Variants of an antibody Fv against a Bradyrhizobium transporter

Target, a Bradyrhizobium transporter or possibly one domain of it: MPDSVYKVIELVGTSSDSWEKAAANAVEQAAKSLRDLRVAEVIKLDMQLDENGKVEAYRAKLNVSFKFEGS

Starting Fv: VH: EVQLVQSGAEVKKPGASVKVSCKASGYTFTDHFMHWVRQAPGQGLEWIGYILPKVRLITYARKFQGRVTMTADTSTSTVYMELSSLRSEDTAVYYCARFSEAAPLSLAYWGQGTLVTVSS VL: DVQVTQSPSSLSASVGDRVTITCRSSQSILLPYGISYLSWYLHKPGKAPQLLIYETSKRASGVPDRFSGSGSGTDFTLTISSLQPEDFATYYCQQHENFRLTFGQGTKVEIK

Predicted starting complex, target first:
């Protein structure tokens, strides 16, 4: 990669359907707000369970990086 | 019905690049990762990486970092895997594969495979 | 990275034999909710791999009940209770670490 500074943020995506969709939701939201998204990495998967032990939400934590524009 | 149809066999010289395609049908293409896995003759299965076609969520196995590029064309529901600086040990059958909803984090759907031969 | 190692690398067996293959991960893959996402595949030359077992012990659709999986944390087992002619193949275990997949090196089951 060329010499550059990148900003890294953490996002948690959620989905009632799957971890794939949870990860996709996180990146999609970042893409709406951030230009020049460069790299996204899934760093943790977990679940939120309801009172009956059923999966209420799949959760994916991502590190999302994009080029830092100083000034 | 989920189907993954791959491009045909390739013969390449050392140092060249190869680009294998995987055309998907029977599901919402952009909502699922596409994984790539290869098997060289006499070797086991080896994971190469994945791409989420909707956005640039891509991960490559460390071994392939710097030599592999994955792209997707959502208008044709096709994923591409390009491997550069080919060596004889890159001779393998290359598969695209996808998790299923019923068997999460397990590759339930596989393409038919693409033989890439690198001959010196 | 989490590695998975299979044992044995190959074995010879007869139709009707009970076959046991083990898979050991270098770190525990047990999730806080008691789930391990360890999968088993069957692979024959000239064909795509076939998913047999997911989530340690669940059989994929259409997989005969002679195939069973068990294990926890770091040690996992695939058992074929009565080997059939179509079961001579190479078997792989697979784990994931945040969608990064790792396959075992394979166990070839050959006719004796």

The site has a helical part, from target Trp19 to Glu28, and a strand part, mainly Ala40 to Leu49. It mixes hydrophobic side chains (Trp19, Val27, Val42, Leu45, Met47) with acidic ones (Glu20, Glu28, Glu41). Binder residues are marked HC for the heavy chain or LC for the light chain and numbered sequentially along each; unmarked residues are the target's. Each variant is made from and compared with the parent, the best design so far. Every structure and outcome here reflects a computed view of the interface, and none is a laboratory measurement.

1. LC Leu31→Tyr changes a CDR-L1 residue that has no stable contact with the target. In terms of predicted binding, it is an improvement over the parent. The tyrosine packs against Trp19, and HC Val55 gains contact with Glu28. The benefit probably comes from an idle position now reaching the tryptophan's broad ring. This variant becomes the parent.

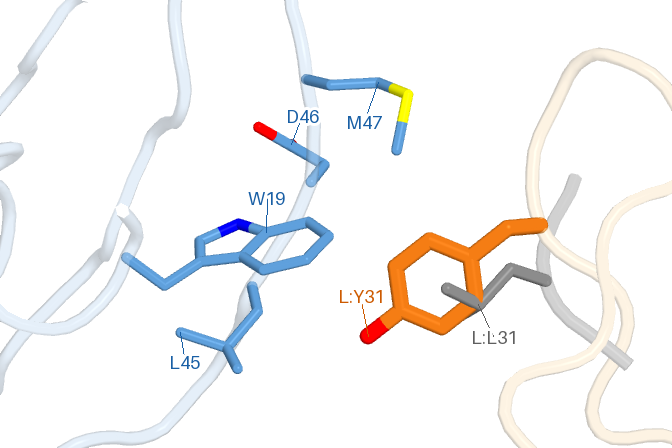
LC Leu31→Tyr, with the old side chain in gray, the new one in orange, and target Trp19, Leu45, Asp46 and Met47 in blue. These views use one predicted model apiece and draw its polar contacts as dashes; the description keeps to bonds found in a majority of the models.

2. LC Asn98→Gly removes a CDR-L3 side chain that lies against Val42, Ile43 and Lys44 and hydrogen-bonds to the backbone of Ile43 and Leu45. Binding-wise, the variant is predicted to be impaired. Glycine only grazes Val42 and Ile43, though LC Arg100 gains a salt bridge to Glu41. Lost packing and a more flexible loop are plausible causes. The parent stays.

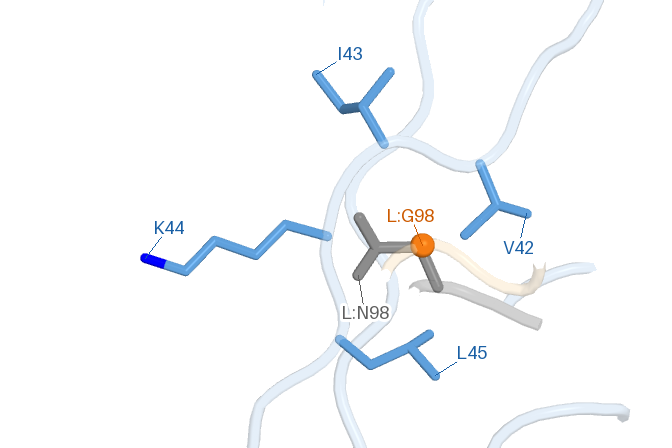
LC Asn98→Gly beside target Val42, Ile43, Lys44 and Leu45.

3. LC Asn98→Ala replaces the same asparagine, with its packing and hydrogen bonds along the strand. Modelled affinity after the change stands above that of the parent. Alanine keeps the packing against Val42 and Ile43 without the hydrogen bonds. A methyl group seems to be enough here, supplying contact that glycine lacks without the cost of burying a polar amide. The change is carried forward.

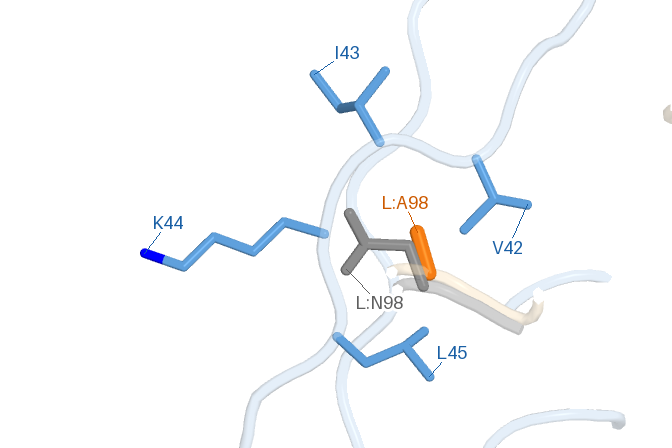
LC Asn98→Ala along the target strand from Val42 to Leu45.

4. LC Phe99→Ile alters the CDR-L3 ring that touches Trp19, Val42 and Leu45. This variant is expected to bind the target worse. Isoleucine holds Val42 and Leu45 but loses Trp19. Heavy-chain contacts also shift, with HC His32 and HC Phe33 losing their hydrogen bonds to Glu20. Hydrophobicity alone seems insufficient without the reach to span helix and strand. The change is dropped.

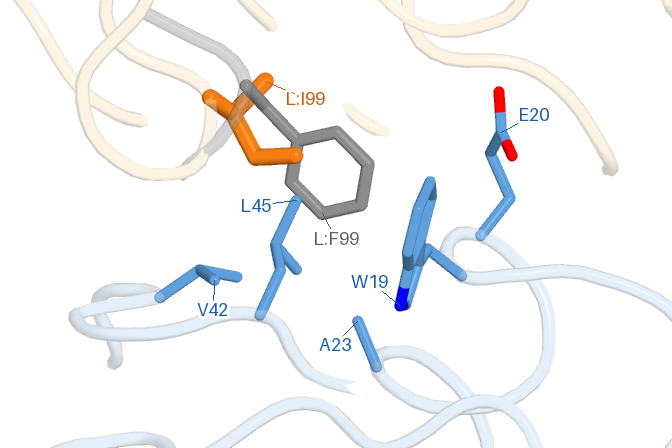
LC Phe99→Ile among target Trp19, Val42 and Leu45.

5. LC Phe99→Ser puts a small polar residue in place of that ring between Trp19, Val42 and Leu45. Computed affinity turns out much lower. Serine retains only Val42, and the same hydrogen bonds to Glu20 disappear, along with the packing of HC Phe99 against it. New CDR-H2 contacts apparently cannot make up for an emptied hydrophobic patch. The parent is kept.

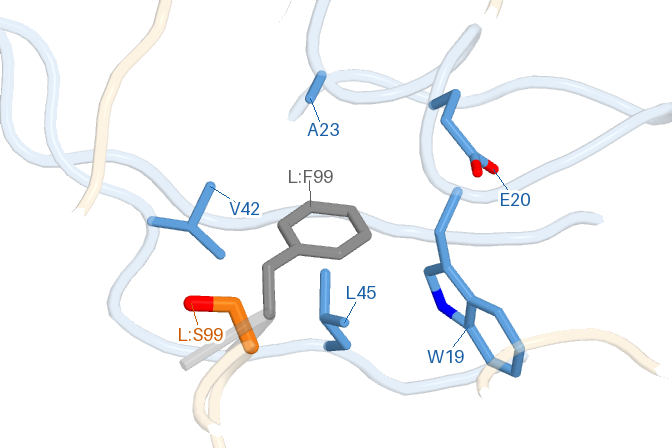
LC Phe99→Ser with target Trp19, Glu20, Val42 and Leu45.

6. HC Leu57→Phe enlarges a CDR-H2 residue resting on Val27, Ala40 and Val42. Relative to the parent, predicted binding deteriorates. Phenylalanine touches the same residues, so the contacts do not explain the loss; the ring may simply fit less comfortably. Leucine stays.

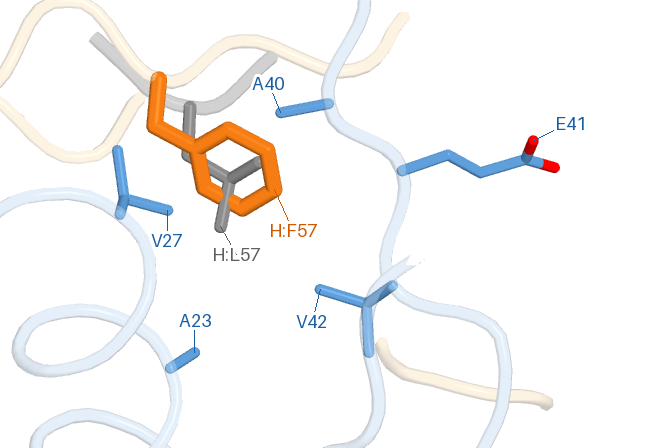
HC Leu57→Phe near target Val27, Ala40 and Val42.

7. HC Phe33→Arg/LC Arg100→Asn alters CDR-H1 and CDR-L3 together. The phenylalanine packs against Glu20 and makes a backbone hydrogen bond to it, while the light-chain arginine pairs with Glu41. In terms of predicted binding, this is a large step backward. The variant cannot be placed reliably on the target, so its contacts are unknown. Losing the salt bridge may contribute, but the changes cannot be separated here. Neither is kept.

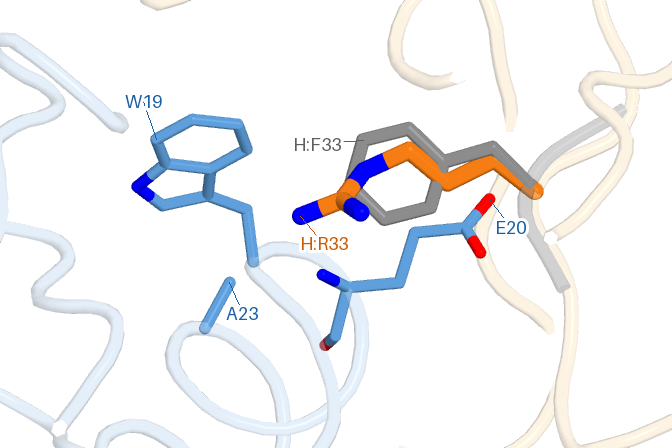
HC Phe33→Arg overlaid on the parent's pose, with target Trp19, Glu20 and Ala23.

8. LC Phe99→Pro again replaces the ring that contacts Trp19, Val42 and Leu45. Binding-wise, the modelled variant is severely impaired, and no dependable pose emerges. Proline lacks the ring's reach and restricts the backbone, so it may both vacate the patch and distort CDR-L3. The parent stands.

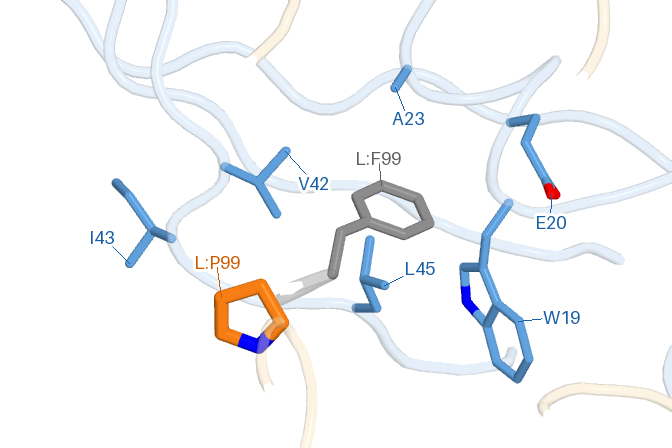
LC Phe99→Pro with target Trp19, Val42, Ile43 and Leu45.

9. LC Phe99→Asn exchanges the same hydrophobic contact residue for an amide. Predicted affinity stands far below that of the parent. The pose is too uncertain to read, but the result agrees with serine: a short polar group is probably a poor partner for Trp19, Val42 and Leu45. Phenylalanine is retained.

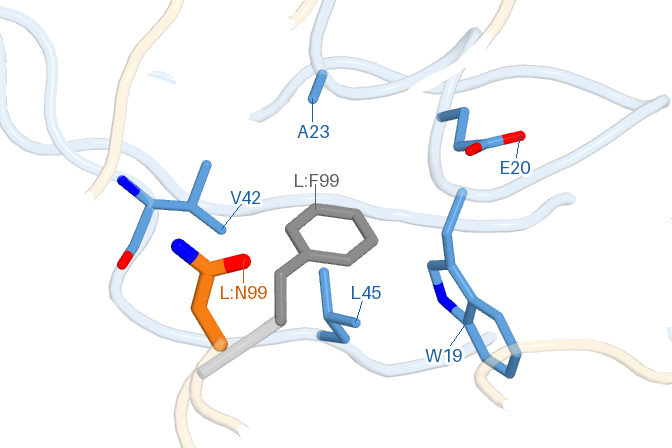
LC Phe99→Asn overlaid on the parent's pose, among target Trp19, Val42 and Leu45.

10. LC Pro32→Ser changes a CDR-L1 residue lying against Met47 and Leu49. This variant is expected to bind the target about as well as the parent. Serine makes no lasting contact. LC Tyr33 picks up Met47 and leaves Gly53, while LC Tyr31 loses Met47. The loop seems able to redistribute its contacts at little cost. The change is not adopted.

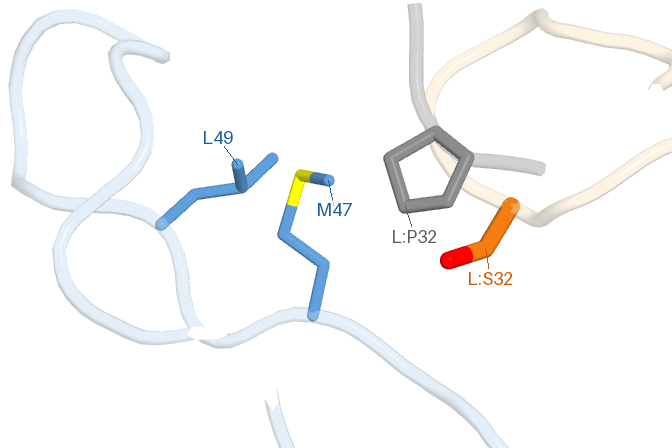
LC Pro32→Ser beside target Met47 and Leu49.

11. HC Leu57→Asp introduces a charge where leucine meets Val27, Ala40 and Val42. Computed affinity turns out much lower, and the complex has no trustworthy pose. A carboxylate would likely pay heavily for shedding water against these nonpolar side chains. The parent stays.

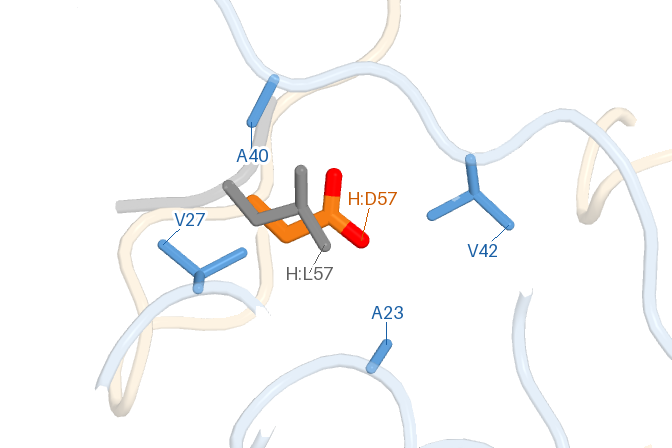
HC Leu57→Asp overlaid on the parent's pose, near target Val27, Ala40 and Val42.

12. HC Leu105→Glu changes a CDR-H3 residue that leans on Trp19. Relative to the parent, predicted binding deteriorates sharply. New contacts cannot be assigned with confidence. The likely problem is the loss of nonpolar cover for the tryptophan, perhaps compounded by adding negative charge at an already acidic site. The change is dropped.

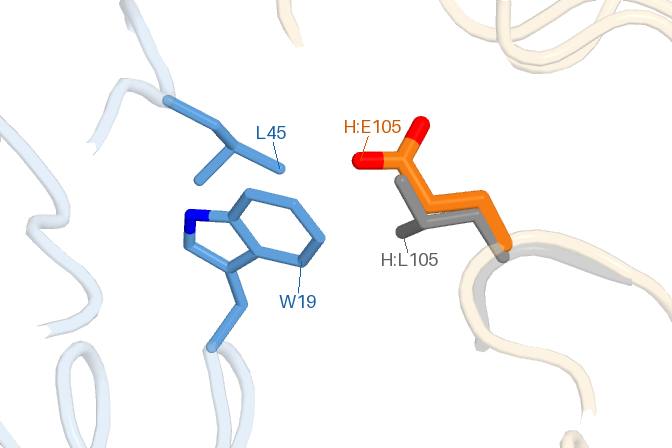
HC Leu105→Glu overlaid on the parent's pose, with target Trp19 and Leu45.

13. HC Lys54→His/LC Tyr31→Ile replaces a CDR-H2 lysine that packs and forms a salt bridge with Glu28, and the tyrosine touching Trp19 and Met47. In terms of predicted binding, the pair is neither a gain nor a loss. Histidine hydrogen-bonds to Glu28, and isoleucine keeps Trp19 but not Met47. Each may preserve the contact that matters, although opposing effects could also cancel. The parent is kept.

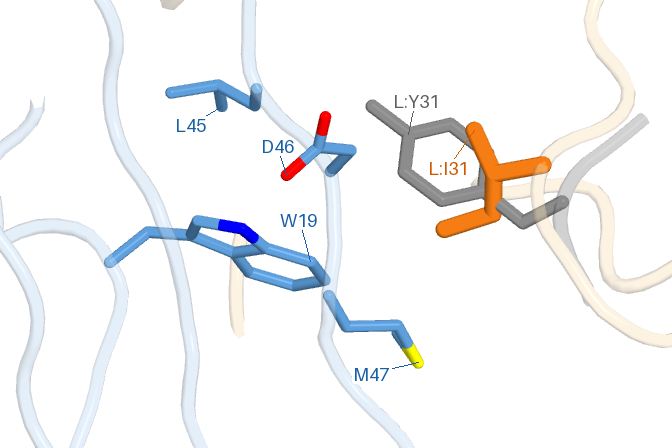
LC Tyr31→Ile with target Trp19, Leu45, Asp46 and Met47.

14. HC Leu105→Gly removes the CDR-H3 side chain that sits against Trp19. Binding-wise, the variant is predicted to be greatly impaired. Glycine has no persistent contact, and HC Phe99 comes away from Glu20. Since removal is costly even with no added charge, the leucine's hydrophobic bulk itself appears to matter. Leucine stays.

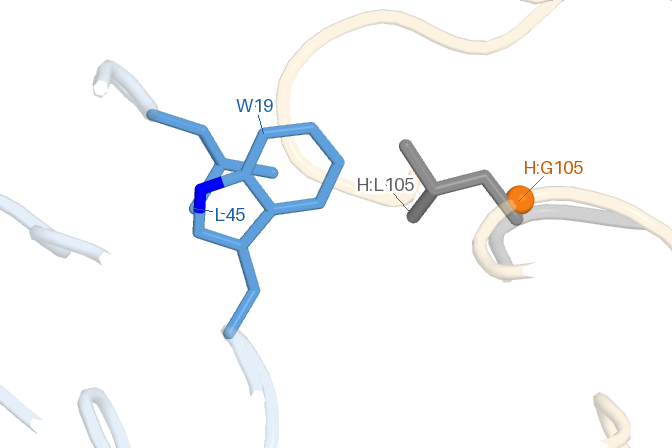
HC Leu105→Gly beside target Trp19 and Leu45.

15. HC Phe33→Ser/LC His96→Ala shrinks two residues. The phenylalanine has packing and a backbone hydrogen bond with Glu20, and the CDR-L3 histidine touches Leu45. Modelled affinity stands above that of the parent. Serine hydrogen-bonds to Glu20, while alanine only brushes Leu45. HC Asp31 gains packing and a salt bridge with Lys21, and HC Leu52 reaches Glu20. Meanwhile HC His32 loses its bond to Glu20, and HC Leu57 loses Val27 and Val42. A hydroxyl may suit the carboxylate better than a ring does, but neither change can be credited alone. Both are carried forward.

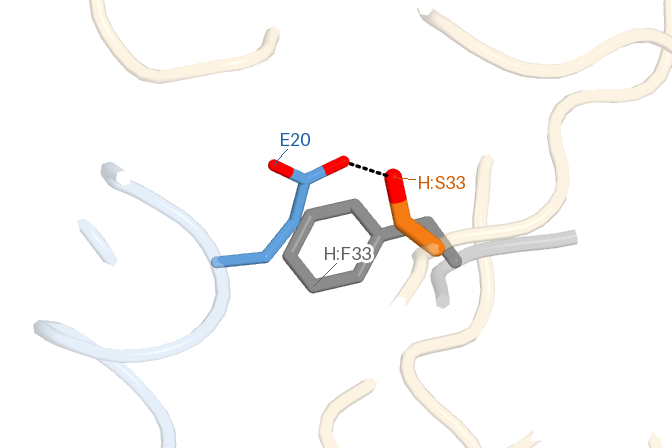
HC Phe33→Ser next to target Glu20.

16. HC Leu52→Asn/LC Glu97→Pro alters a CDR-H2 leucine lying on Glu20 and Ala24 and a CDR-L3 glutamate that just skims Lys44. This variant is expected to bind the target far worse, and its placement is unresolved. Lost packing on the helix, a proline-strained loop, or both could be responsible. Neither change is kept.

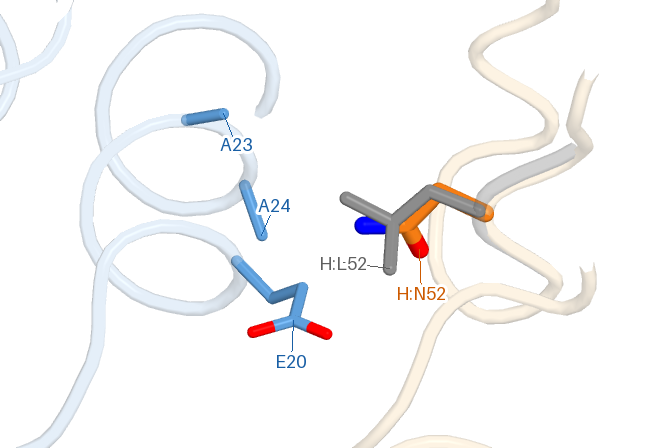
HC Leu52→Asn overlaid on the parent's pose, with target Glu20, Ala23 and Ala24.

17. HC Tyr50→Val trims a CDR-H2 residue in marginal contact with Val42. Computed affinity turns out essentially unchanged. Valine makes no stable contact, suggesting that the ring contributes little. In CDR-L1, LC Pro32 gains Met47 and LC Tyr33 bonds to the Leu49 backbone, while LC Tyr31 loses Asp46 and LC Ile35 loses Met47. The parent stands.

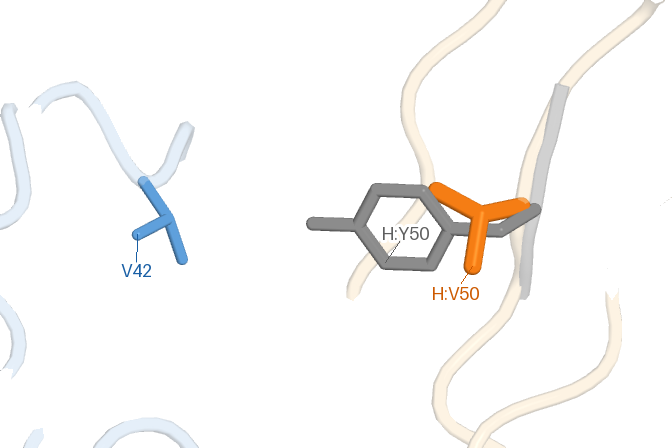
HC Tyr50→Val near target Val42.

18. LC Arg100→Asn, now on its own, replaces the arginine that forms a salt bridge with Glu41. Relative to the parent, predicted binding deteriorates. Asparagine has no steady partner, and CDR-L1 loses contacts with Asp46 and Met47, although HC Ser33 adds a backbone hydrogen bond to Glu20 and HC Leu57 regains Val42. Engaging Glu41 probably takes arginine's length and charge. The change is dropped.

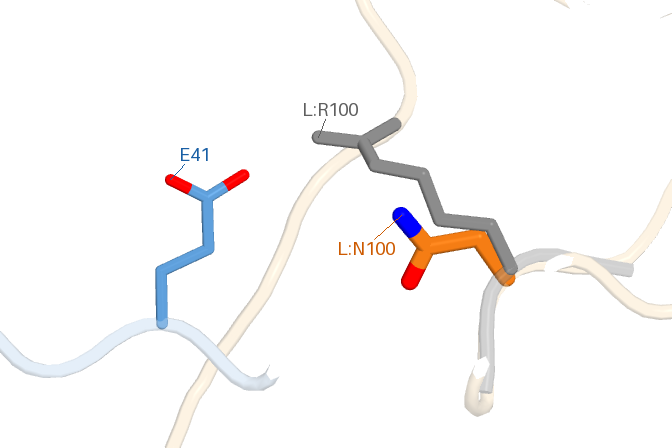
LC Arg100→Asn beside target Glu41.

The best design is variant 15, which carries HC Phe33→Ser/LC Leu31→Tyr/LC His96→Ala/LC Asn98→Ala. It is predicted to bind far better than the start, with moderate confidence in the modelled interface.

Final Fv: VH: EVQLVQSGAEVKKPGASVKVSCKASGYTFTDHSMHWVRQAPGQGLEWIGYILPKVRLITYARKFQGRVTMTADTSTSTVYMELSSLRSEDTAVYYCARFSEAAPLSLAYWGQGTLVTVSS VL: DVQVTQSPSSLSASVGDRVTITCRSSQSILYPYGISYLSWYLHKPGKAPQLLIYETSKRASGVPDRFSGSGSGTDFTLTISSLQPEDFATYYCQQAEAFRLTFGQGTKVEIK

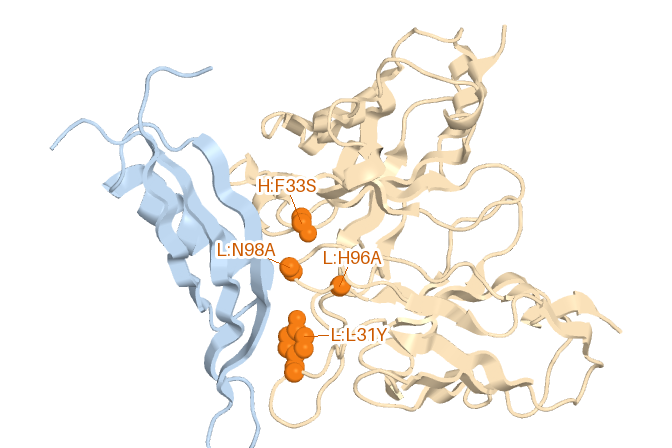
The whole final complex, with the target in pale blue, the binder in pale orange and the side chains that differ from the start as orange spheres.

Against this target, the predictions favor hydrophobic cover over Trp19 and the neighboring Val42 and Leu45. Phenylalanine at LC 99 spans that patch and outperforms every replacement tried, while leucine at HC 105 adds nonpolar bulk. LC 31 benefits from reaching Trp19, with tyrosine or possibly isoleucine. Size matters along the strand too: alanine is preferred to glycine or asparagine at LC 98, and leucine to phenylalanine at HC 57.

Around this core, the favored design gives the target's charges polar partners: LC Arg100 for Glu41, HC Lys54 for Glu28, HC Asp31 for Lys21, and HC Ser33, tested only together with LC Ala96, for Glu20. LC 32 and HC 50 tolerate the substitutions tried. The predictions argue most strongly against small polar residues or proline at LC 99, acidic residues at HC 57 or HC 105, and stripping the side chain from HC 105.